The starting design is a 91-residue helical minibinder that sits with its first and third helices against the target, a group-specific protein from Bacillales.

Target sequence: MFEVKVDESELRKIYLKKLDEHLEKMDNELLFWDTDDLMKQTRLSWNTIQKEFFYDPRFPKRKLGRKWLFPARKTKEFLLEWLDEQE

Starting design: SEEARRRKVRYLLGHLYQDLADLREQVEEVEAIVGPSDFTAGTRAAIEDLERRGGKAKTPDQVYELLFEASDVAFAFSDEGDEAEAEHAAQ

Co-folded model of the target and the binder:
Amino acid sequence: MFEVKVDESELRKIYLKKLDEHLEKMDNELLFWDTDDLMKQTRLSWNTIQKEFFYDPRFPKRKLGRKWLFPARKTKEFLLEWLDEQE
Amino acid sequence: SEEARRRKVRYLLGHLYQDLADLREQVEEVEAIVGPSDFTAGTRAAIEDLERRGGKAKTPDQVYELLFEASDVAFAFSDEGDEAEAEHAAQ
């Protein structure tokens, strides 16, 4: 009685593992990420970021004028915690 | 459950209306510097449309679609607002 997992579920597991490895190795050259940085570092679309964690109260977003900025260190720490919750 | 879904809709709507209120404030700030324009009027119309559609949304996915649209409008406005203010300052 074997069920082949949906490709999306397996892709999510692979993605989460690669993101964890990336965050652990990251050299924090920037103090802040903008929205393009966040999408690039996570390899997620903005729509996915909004669904997964943008509105999570723990997510360290800051508004500067008309732009969102994400403190790089705190954002990395949040993403690592978020990843642990996905396992 | 049905109750949990209604709570999530209200929660997401709260974020939608806050995001739209923030965008409206940004429109007012740009207009205070450069005056009303086609671009700011277009953004105001988009805000009003999203507010109206928010009042009719019944599922979390419907509200997420509005949140996505609000973000697209905000990103486009941020770029155009910066350009308009820079052009005005150069005058």
């Amino acid at each position: 009685m074997f069920e082949v997992k949906v490709d999306e579920s397996e892709l999510r597991k692979i993605y989460l593992k690669k993101l964890d490895e990336h965050l652990e190795k990251m050299d924090n050259e920037l103090l802040f990420w903008d929205t393009d940085d966040l999408m690039k570092q996570t390899r997620l679309s903005w729509n996915t970021i909004q669904k997964e964690f943008f509105y999570d109260p723990r997510f360290p977003k800051r508004k500067l004028g008309r732009k969102w900025l994400f403190p790089a260190r705190k954002t990395k720490e949040f993403l690592l915690e978020w990843l642990d919750e996905q396992e | 459950s049905e109750e949990a879904r209604r709570r999530k809709v209200r929660y997401l709507l709260g974020h939608l209306y806050q995001d739209l209120a923030d965008l409206r404030e940004q429109v007012e700030e740009v207009e205070a510097i450069v005056g009303p324009s086609d671009f700011t009027a277009g953004t105001r119309a988009a805000i009003e449309d999203l507010e109206r559609r928010g009042g009719k949304a019944k599922t979390p996915d419907q509200v997420y679609e509005l949140l996505f649209e609000a973000s697209d409008v905000a990103f486009a406005f941020s770029d155009e607002g910066d350009e308009a203010e820079a052009e005005h300052a150069a005058q």

Binder helix 3 supplies most of the interface. Its D61, Y64, F68, S71 and F75 meet a helical patch of the target made of T35, W46, N47, Q50 and K51. Farther along, binder F77, D82 and E85 gather around target loop residue R66, with D82 also reaching target K67. Target Y55, in another loop, meets binder L67 and, from helix 1, Y11, H15 and D19.

All structures here are computed, and each outcome reflects a prediction about the interface, not a measured affinity. Each design is made from the best one so far, called the parent, and compared with it.

Problem: What does Q26W, in binder helix 1, do to the design?

Solution: It comes out far behind in the prediction. Tryptophan rests against target R66, as glutamine does, but contacts shift elsewhere. Binder Y11 and L12 settle against target Y55 and binder D22 pairs with target K63, while binder F75 loses target T35 and binder F77 loses R66. The bulky ring may shift the binder at the expense of helix 3.

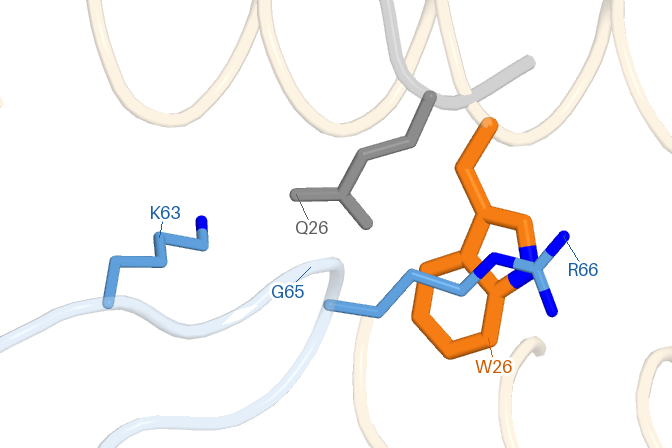
Q26W is shown with the old side chain in gray, the new one in orange, and target K63, G65 and R66 in blue. In every panel, a dashed line is a polar contact in that particular model; only those that persist from model to model count as bonds in the text.

Problem: How does E85D, in helix 3, fare?

Solution: The prediction puts it behind the parent. Either acid forms a salt bridge with target R66, so the contacts leave the loss unexplained, though the shorter aspartate may reach less comfortably.

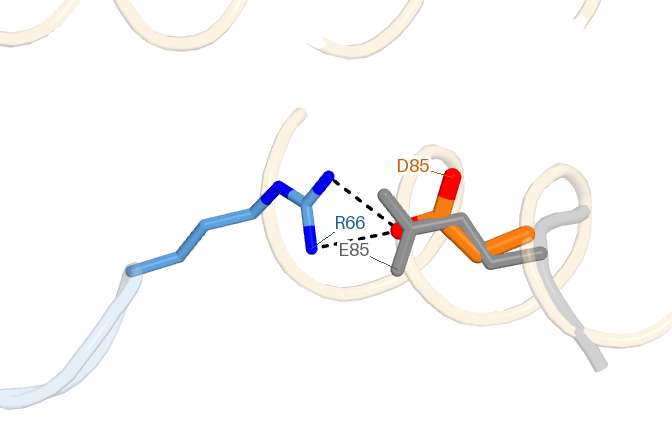
E85D is shown beside target R66.

Problem: What happens with Y11I in helix 1 and K56E in helix 2?

Solution: This design comes out ahead and becomes the parent. Binder Y11 hydrogen-bonds to the backbone of target Y55, whereas isoleucine makes no lasting contact. Binder position 56 has no stable target partner before or after its charge reversal. The contacts do not explain the gain, and neither mutation can be credited alone.

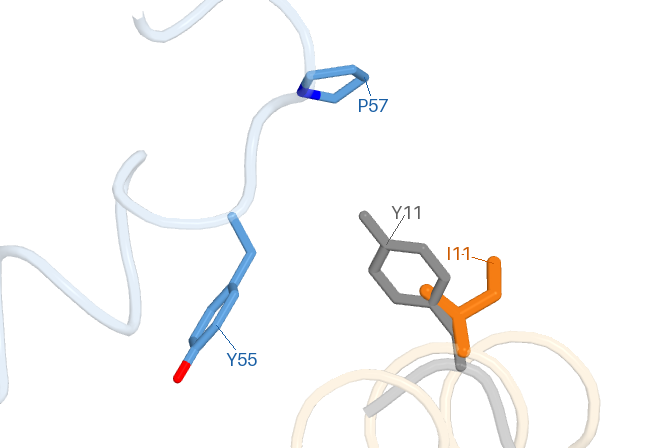
Y11I is shown with target Y55 and P57.

Problem: What follows from F75W, S78Y and E85H, all in helix 3?

Solution: The design falls far behind, with no reliably predicted placement. In the parent, binder F75 lies against target T35 and W46, binder S78 hydrogen-bonds to target K67, and binder E85 pairs with target R66. Larger rings may crowd the interface, and histidine gives up a negative charge, but these effects cannot be separated.

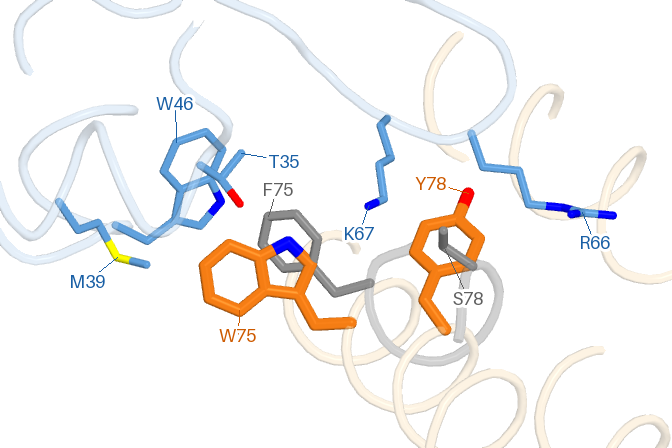
F75W and S78Y appear with target T35, M39, W46, R66 and K67.

Problem: How does S78D, in helix 3, compare with the parent?

Solution: It comes out behind in the prediction. Serine's hydrogen bond to target K67 gives way to salt bridges with target R66 and K67, plus packing against R66. That looks like a good chemical match, so the contacts do not account for the result.

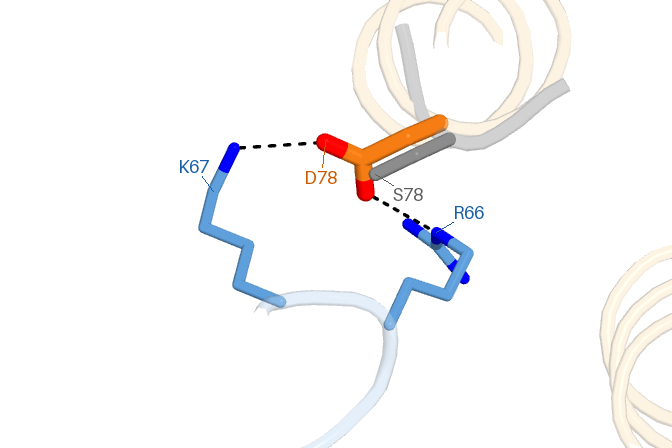
S78D is drawn with target R66 and K67.

Problem: Where do Y64A and L67Q, in helix 3, leave the design?

Solution: Far behind, and without a dependable modelled position. The parent's Y64 leans on target K51 and its L67 on target Y55. Alanine removes a broad ring and glutamine makes a nonpolar side chain polar, so lost hydrophobic packing at either site is a plausible cause.

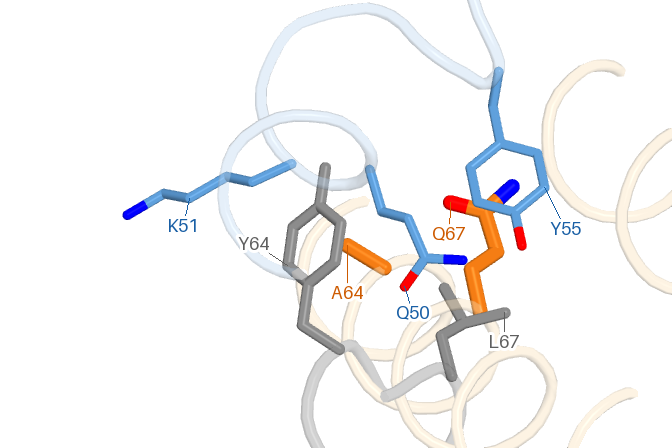
Y64A and L67Q are shown with target Q50, K51 and Y55.

Problem: What is the effect of Q26M in helix 1?

Solution: The design trails the parent in the prediction. Methionine keeps glutamine's contact with target R66, so no lost partner explains this. A polar tip may simply suit this charged neighborhood better than a nonpolar one.

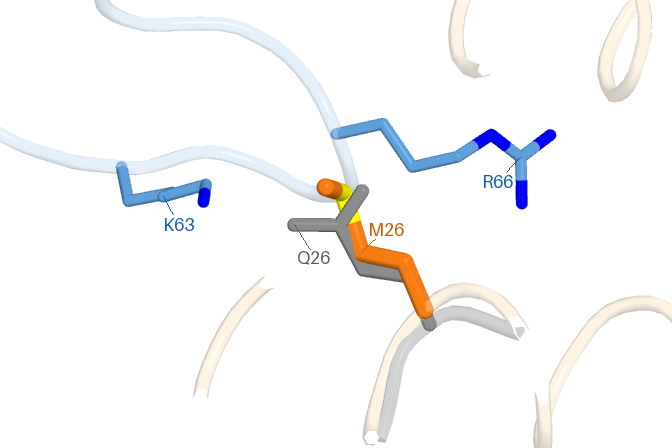
Q26M appears beside target K63 and R66.

Problem: How do F75I, F77I and E85S fare together in helix 3?

Solution: They come out far behind, and the binder's placement becomes uncertain. The parent sets F75 against target T35 and W46, and both F77 and E85 against target R66. Isoleucine lacks a flat aromatic face and serine cannot form a salt bridge; any of these losses could contribute.

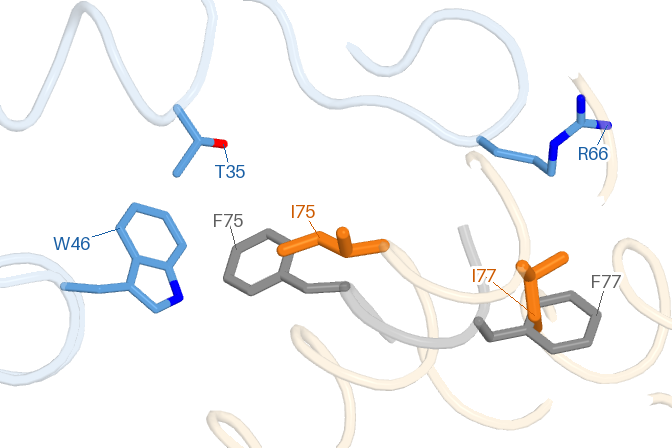
F75I and F77I are drawn with target T35, W46 and R66.

Problem: What does G81D, in helix 3, do?

Solution: The prediction places it far behind and yields no trustworthy complex. The parent's glycine only grazes target R66. An acid might be expected to suit arginine, but aspartate may not fit here, or may repel the binder's nearby D82 and E85.

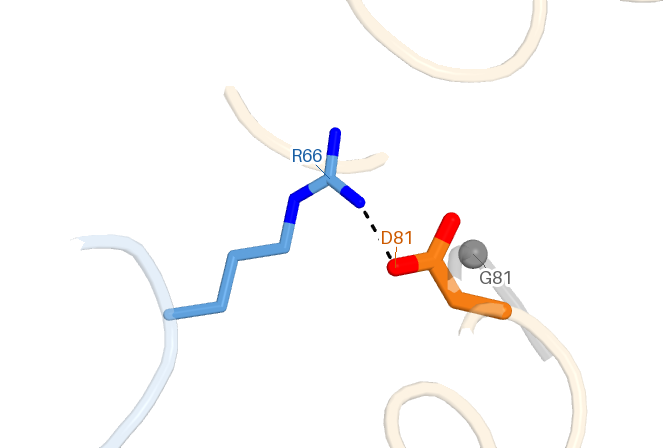
G81D is shown next to target R66.

Problem: How does the design respond to E85K in helix 3?

Solution: It drops far behind, with no settled position on the target. Binder E85 forms a salt bridge with target R66, and lysine reverses its charge, probably turning attraction into repulsion. The smaller setback with E85D fits this reading.

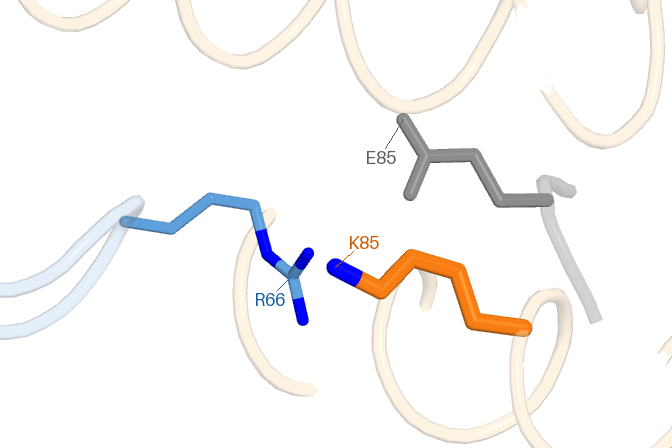
E85K is drawn beside target R66.

Problem: What comes of D82A in helix 3?

Solution: This design is far behind in the prediction, and its docking is unreliable. Alanine cannot keep the salt bridge from binder D82 to target R66. As the only mutation, it suggests that this acid is an important anchor.

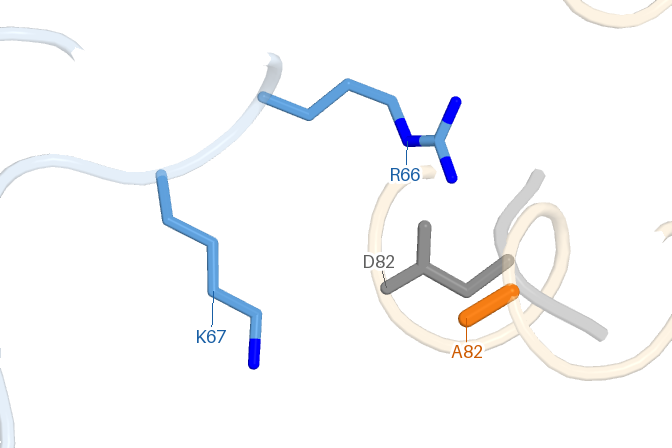
D82A appears with target R66 and K67.

Problem: What happens when Q26R in helix 1 joins Y64E and F68L in helix 3?

Solution: The combination lands far behind and cannot be placed with confidence. In the parent, Q26 touches target R66, Y64 touches target K51, and F68 covers target N47 and Q50. The new arginine may be repelled by the basic patch, and removing the rings may cost packing, but no cause is isolated.

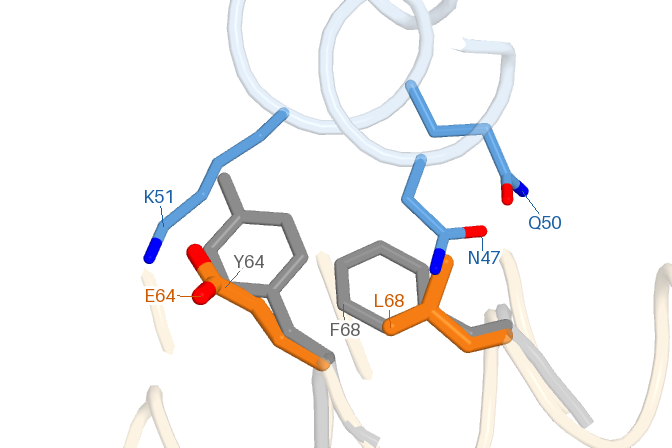
F68L and Y64E, laid onto the parent's pose, are shown with target N47, Q50 and K51.

Problem: How do H15Q in helix 1 and S71M in helix 3 compare with the parent?

Solution: They come out about level, and the parent stays. Glutamine lies against target Y55 as histidine does. Methionine trades serine's hydrogen bond to target Q50 for packing against target W46, Q50 and F54, while binder L67 gains a backbone hydrogen bond to Q50. Position 71 appears to have room for more bulk, though gains and losses may cancel here.

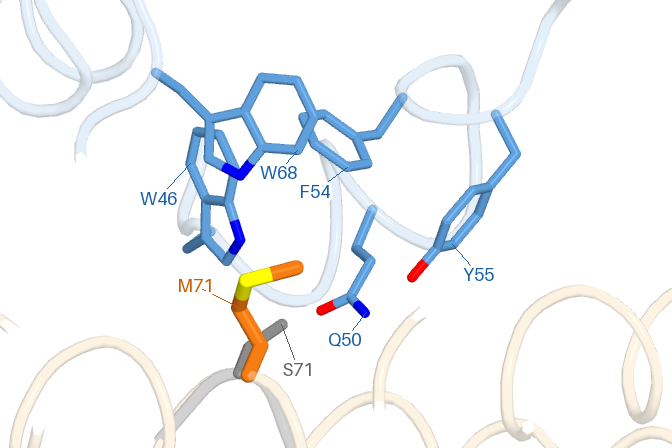
S71M is shown among target W46, Q50, F54, Y55 and W68.

Problem: What results from D19F and Q26Y in helix 1, with F77D in helix 3?

Solution: The design comes out far behind, lacking a credible predicted arrangement. Phenylalanine cannot reproduce the hydrogen bond from binder D19 to target Y55. Binder Q26 and F77 both touch target R66 in the parent, and one gains bulk while the other loses its ring. Each change could be responsible.

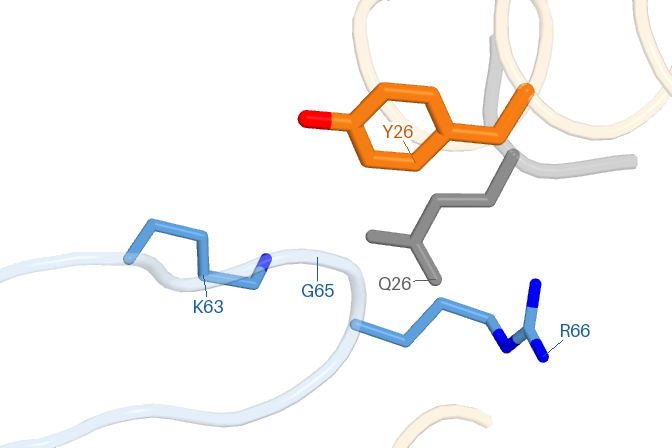
Q26Y, laid onto the parent's pose, appears with target K63, G65 and R66.

Problem: Where does H15W in helix 1, with F77L and D79S in helix 3, put the design?

Solution: Far behind in the prediction, with its placement in doubt. The parent's H15 meets target Y55, its F77 meets target R66, and its D79 forms a salt bridge with target K67. Crowding by tryptophan, loss of the phenyl ring and loss of charge are all possible causes.

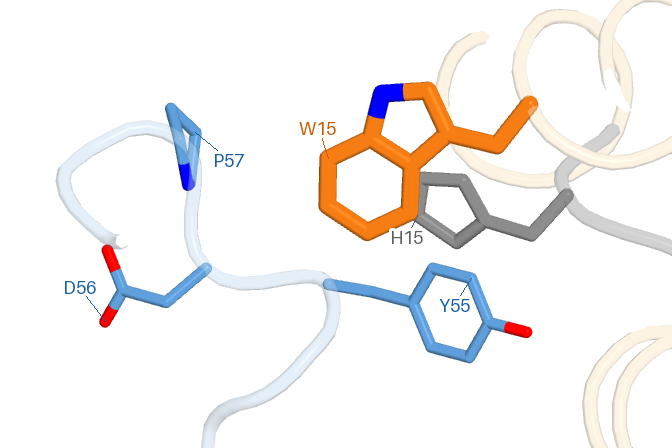
H15W is drawn with target Y55, D56 and P57.

Problem: What do F68N and F75I do in helix 3?

Solution: They leave the design far behind the parent. Binder F68 sits against target N47 and Q50, whereas asparagine only brushes these and target W46. Isoleucine at binder position 75 loses target T35 and W46 and finds no consistent partner. The smaller side chains seem unable to cover this helical surface, though their separate shares are unknown. A new backbone hydrogen bond from binder L67 to target Q50 does not compensate.

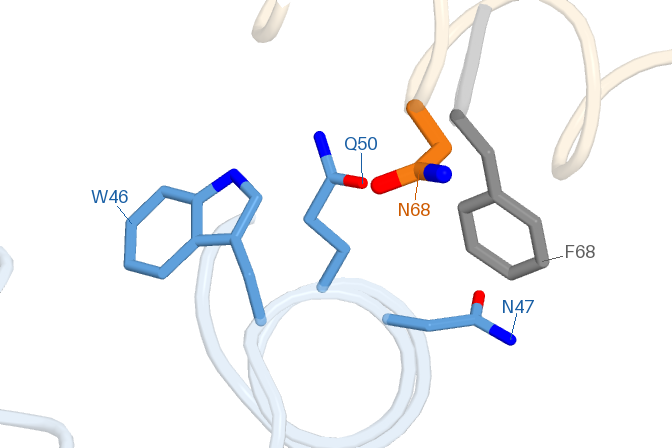
F68N is shown with target W46, N47 and Q50.

Problem: How does Q26D, in helix 1, fare?

Solution: It comes out ahead in the prediction and is carried forward. Aspartate keeps the contact with target R66 and adds a salt bridge to K63, on a target strand. A small acid appears to complement this basic patch, consistent with the setbacks for uncharged, larger tryptophan and methionine, and for the combinations containing arginine or tyrosine.

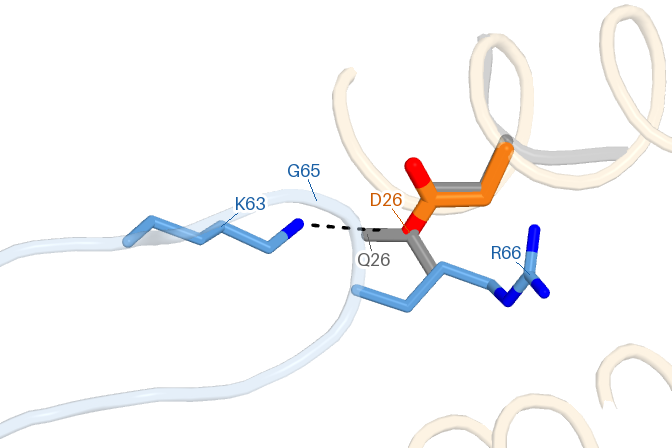
Q26D appears with target K63, G65 and R66.

Problem: What happens with S71H, S78D and G81A together in helix 3?

Solution: The prediction puts this design ahead, and all three mutations are kept. Where serine hydrogen-bonds to target Q50, histidine hydrogen-bonds to target W46 and Y55 and nestles against W46, Q50 and F54. A polar ring plausibly suits this partly aromatic site. Binder L67 also gains a backbone hydrogen bond to target Q50.

Binder D78 replaces a hydrogen bond to target K67 with salt bridges to target R66 and K67. Both it and binder A81 press against R66, which the glycine scarcely reaches. Since S78D alone falls behind in an earlier parent, its contribution is uncertain, and no single mutation earns the credit.

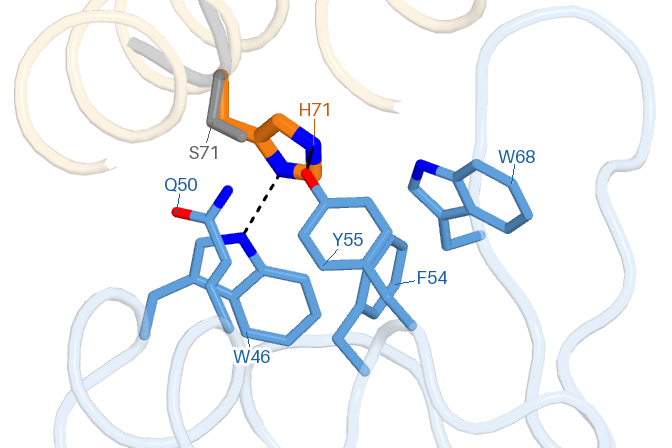
S71H is shown among target W46, Q50, F54, Y55 and W68.

This last design is the best overall. It carries Y11I, Q26D, K56E, S71H, S78D and G81A, comes out far ahead of the start in the prediction, and has a confidently modelled interface.

Final design: SEEARRRKVRILLGHLYQDLADLREDVEEVEAIVGPSDFTAGTRAAIEDLERRGGEAKTPDQVYELLFEAHDVAFAFDDEADEAEAEHAAQ

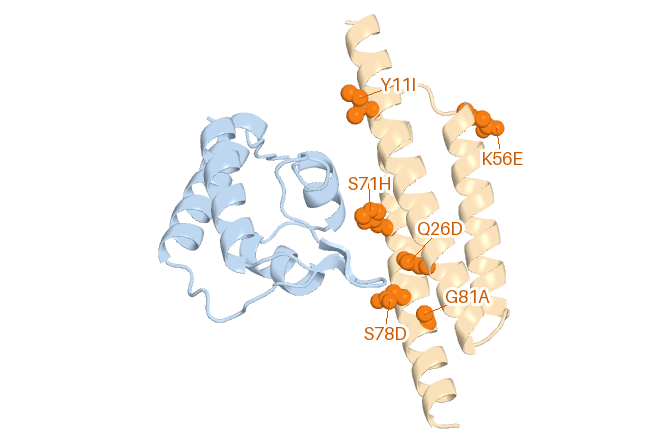
The whole final complex shows the target in pale blue, the binder in pale orange, and side chains that differ from the start as orange spheres.

Against this target, the predictions favor well-placed acids facing its K63, R66 and K67. Single mutations give the clearest support to aspartate at binder positions 26 and 82, and to glutamate over aspartate at 85. Binder F77 and a small residue at 81 complete the packing around target R66.

On the target's helical patch, the favored designs keep aromatic binder residues Y64, F68 and F75, and the best adds a hydrogen-bonding ring at 71. Around target Y55 they keep nonpolar L67, the packing of H15 and the hydrogen bond of D19. These preferences, like that for F77, rest on combined mutations and are less certain.

The predictions disfavor bulky or nonpolar residues at binder position 26, removing the acid at 82, a positive charge at 85, and combinations that strip away aromatic packing. They also disfavor adding acids indiscriminately: aspartate alone at 78 or 81 sets the design back, so a negative charge seems to help only where its position and reach suit the target.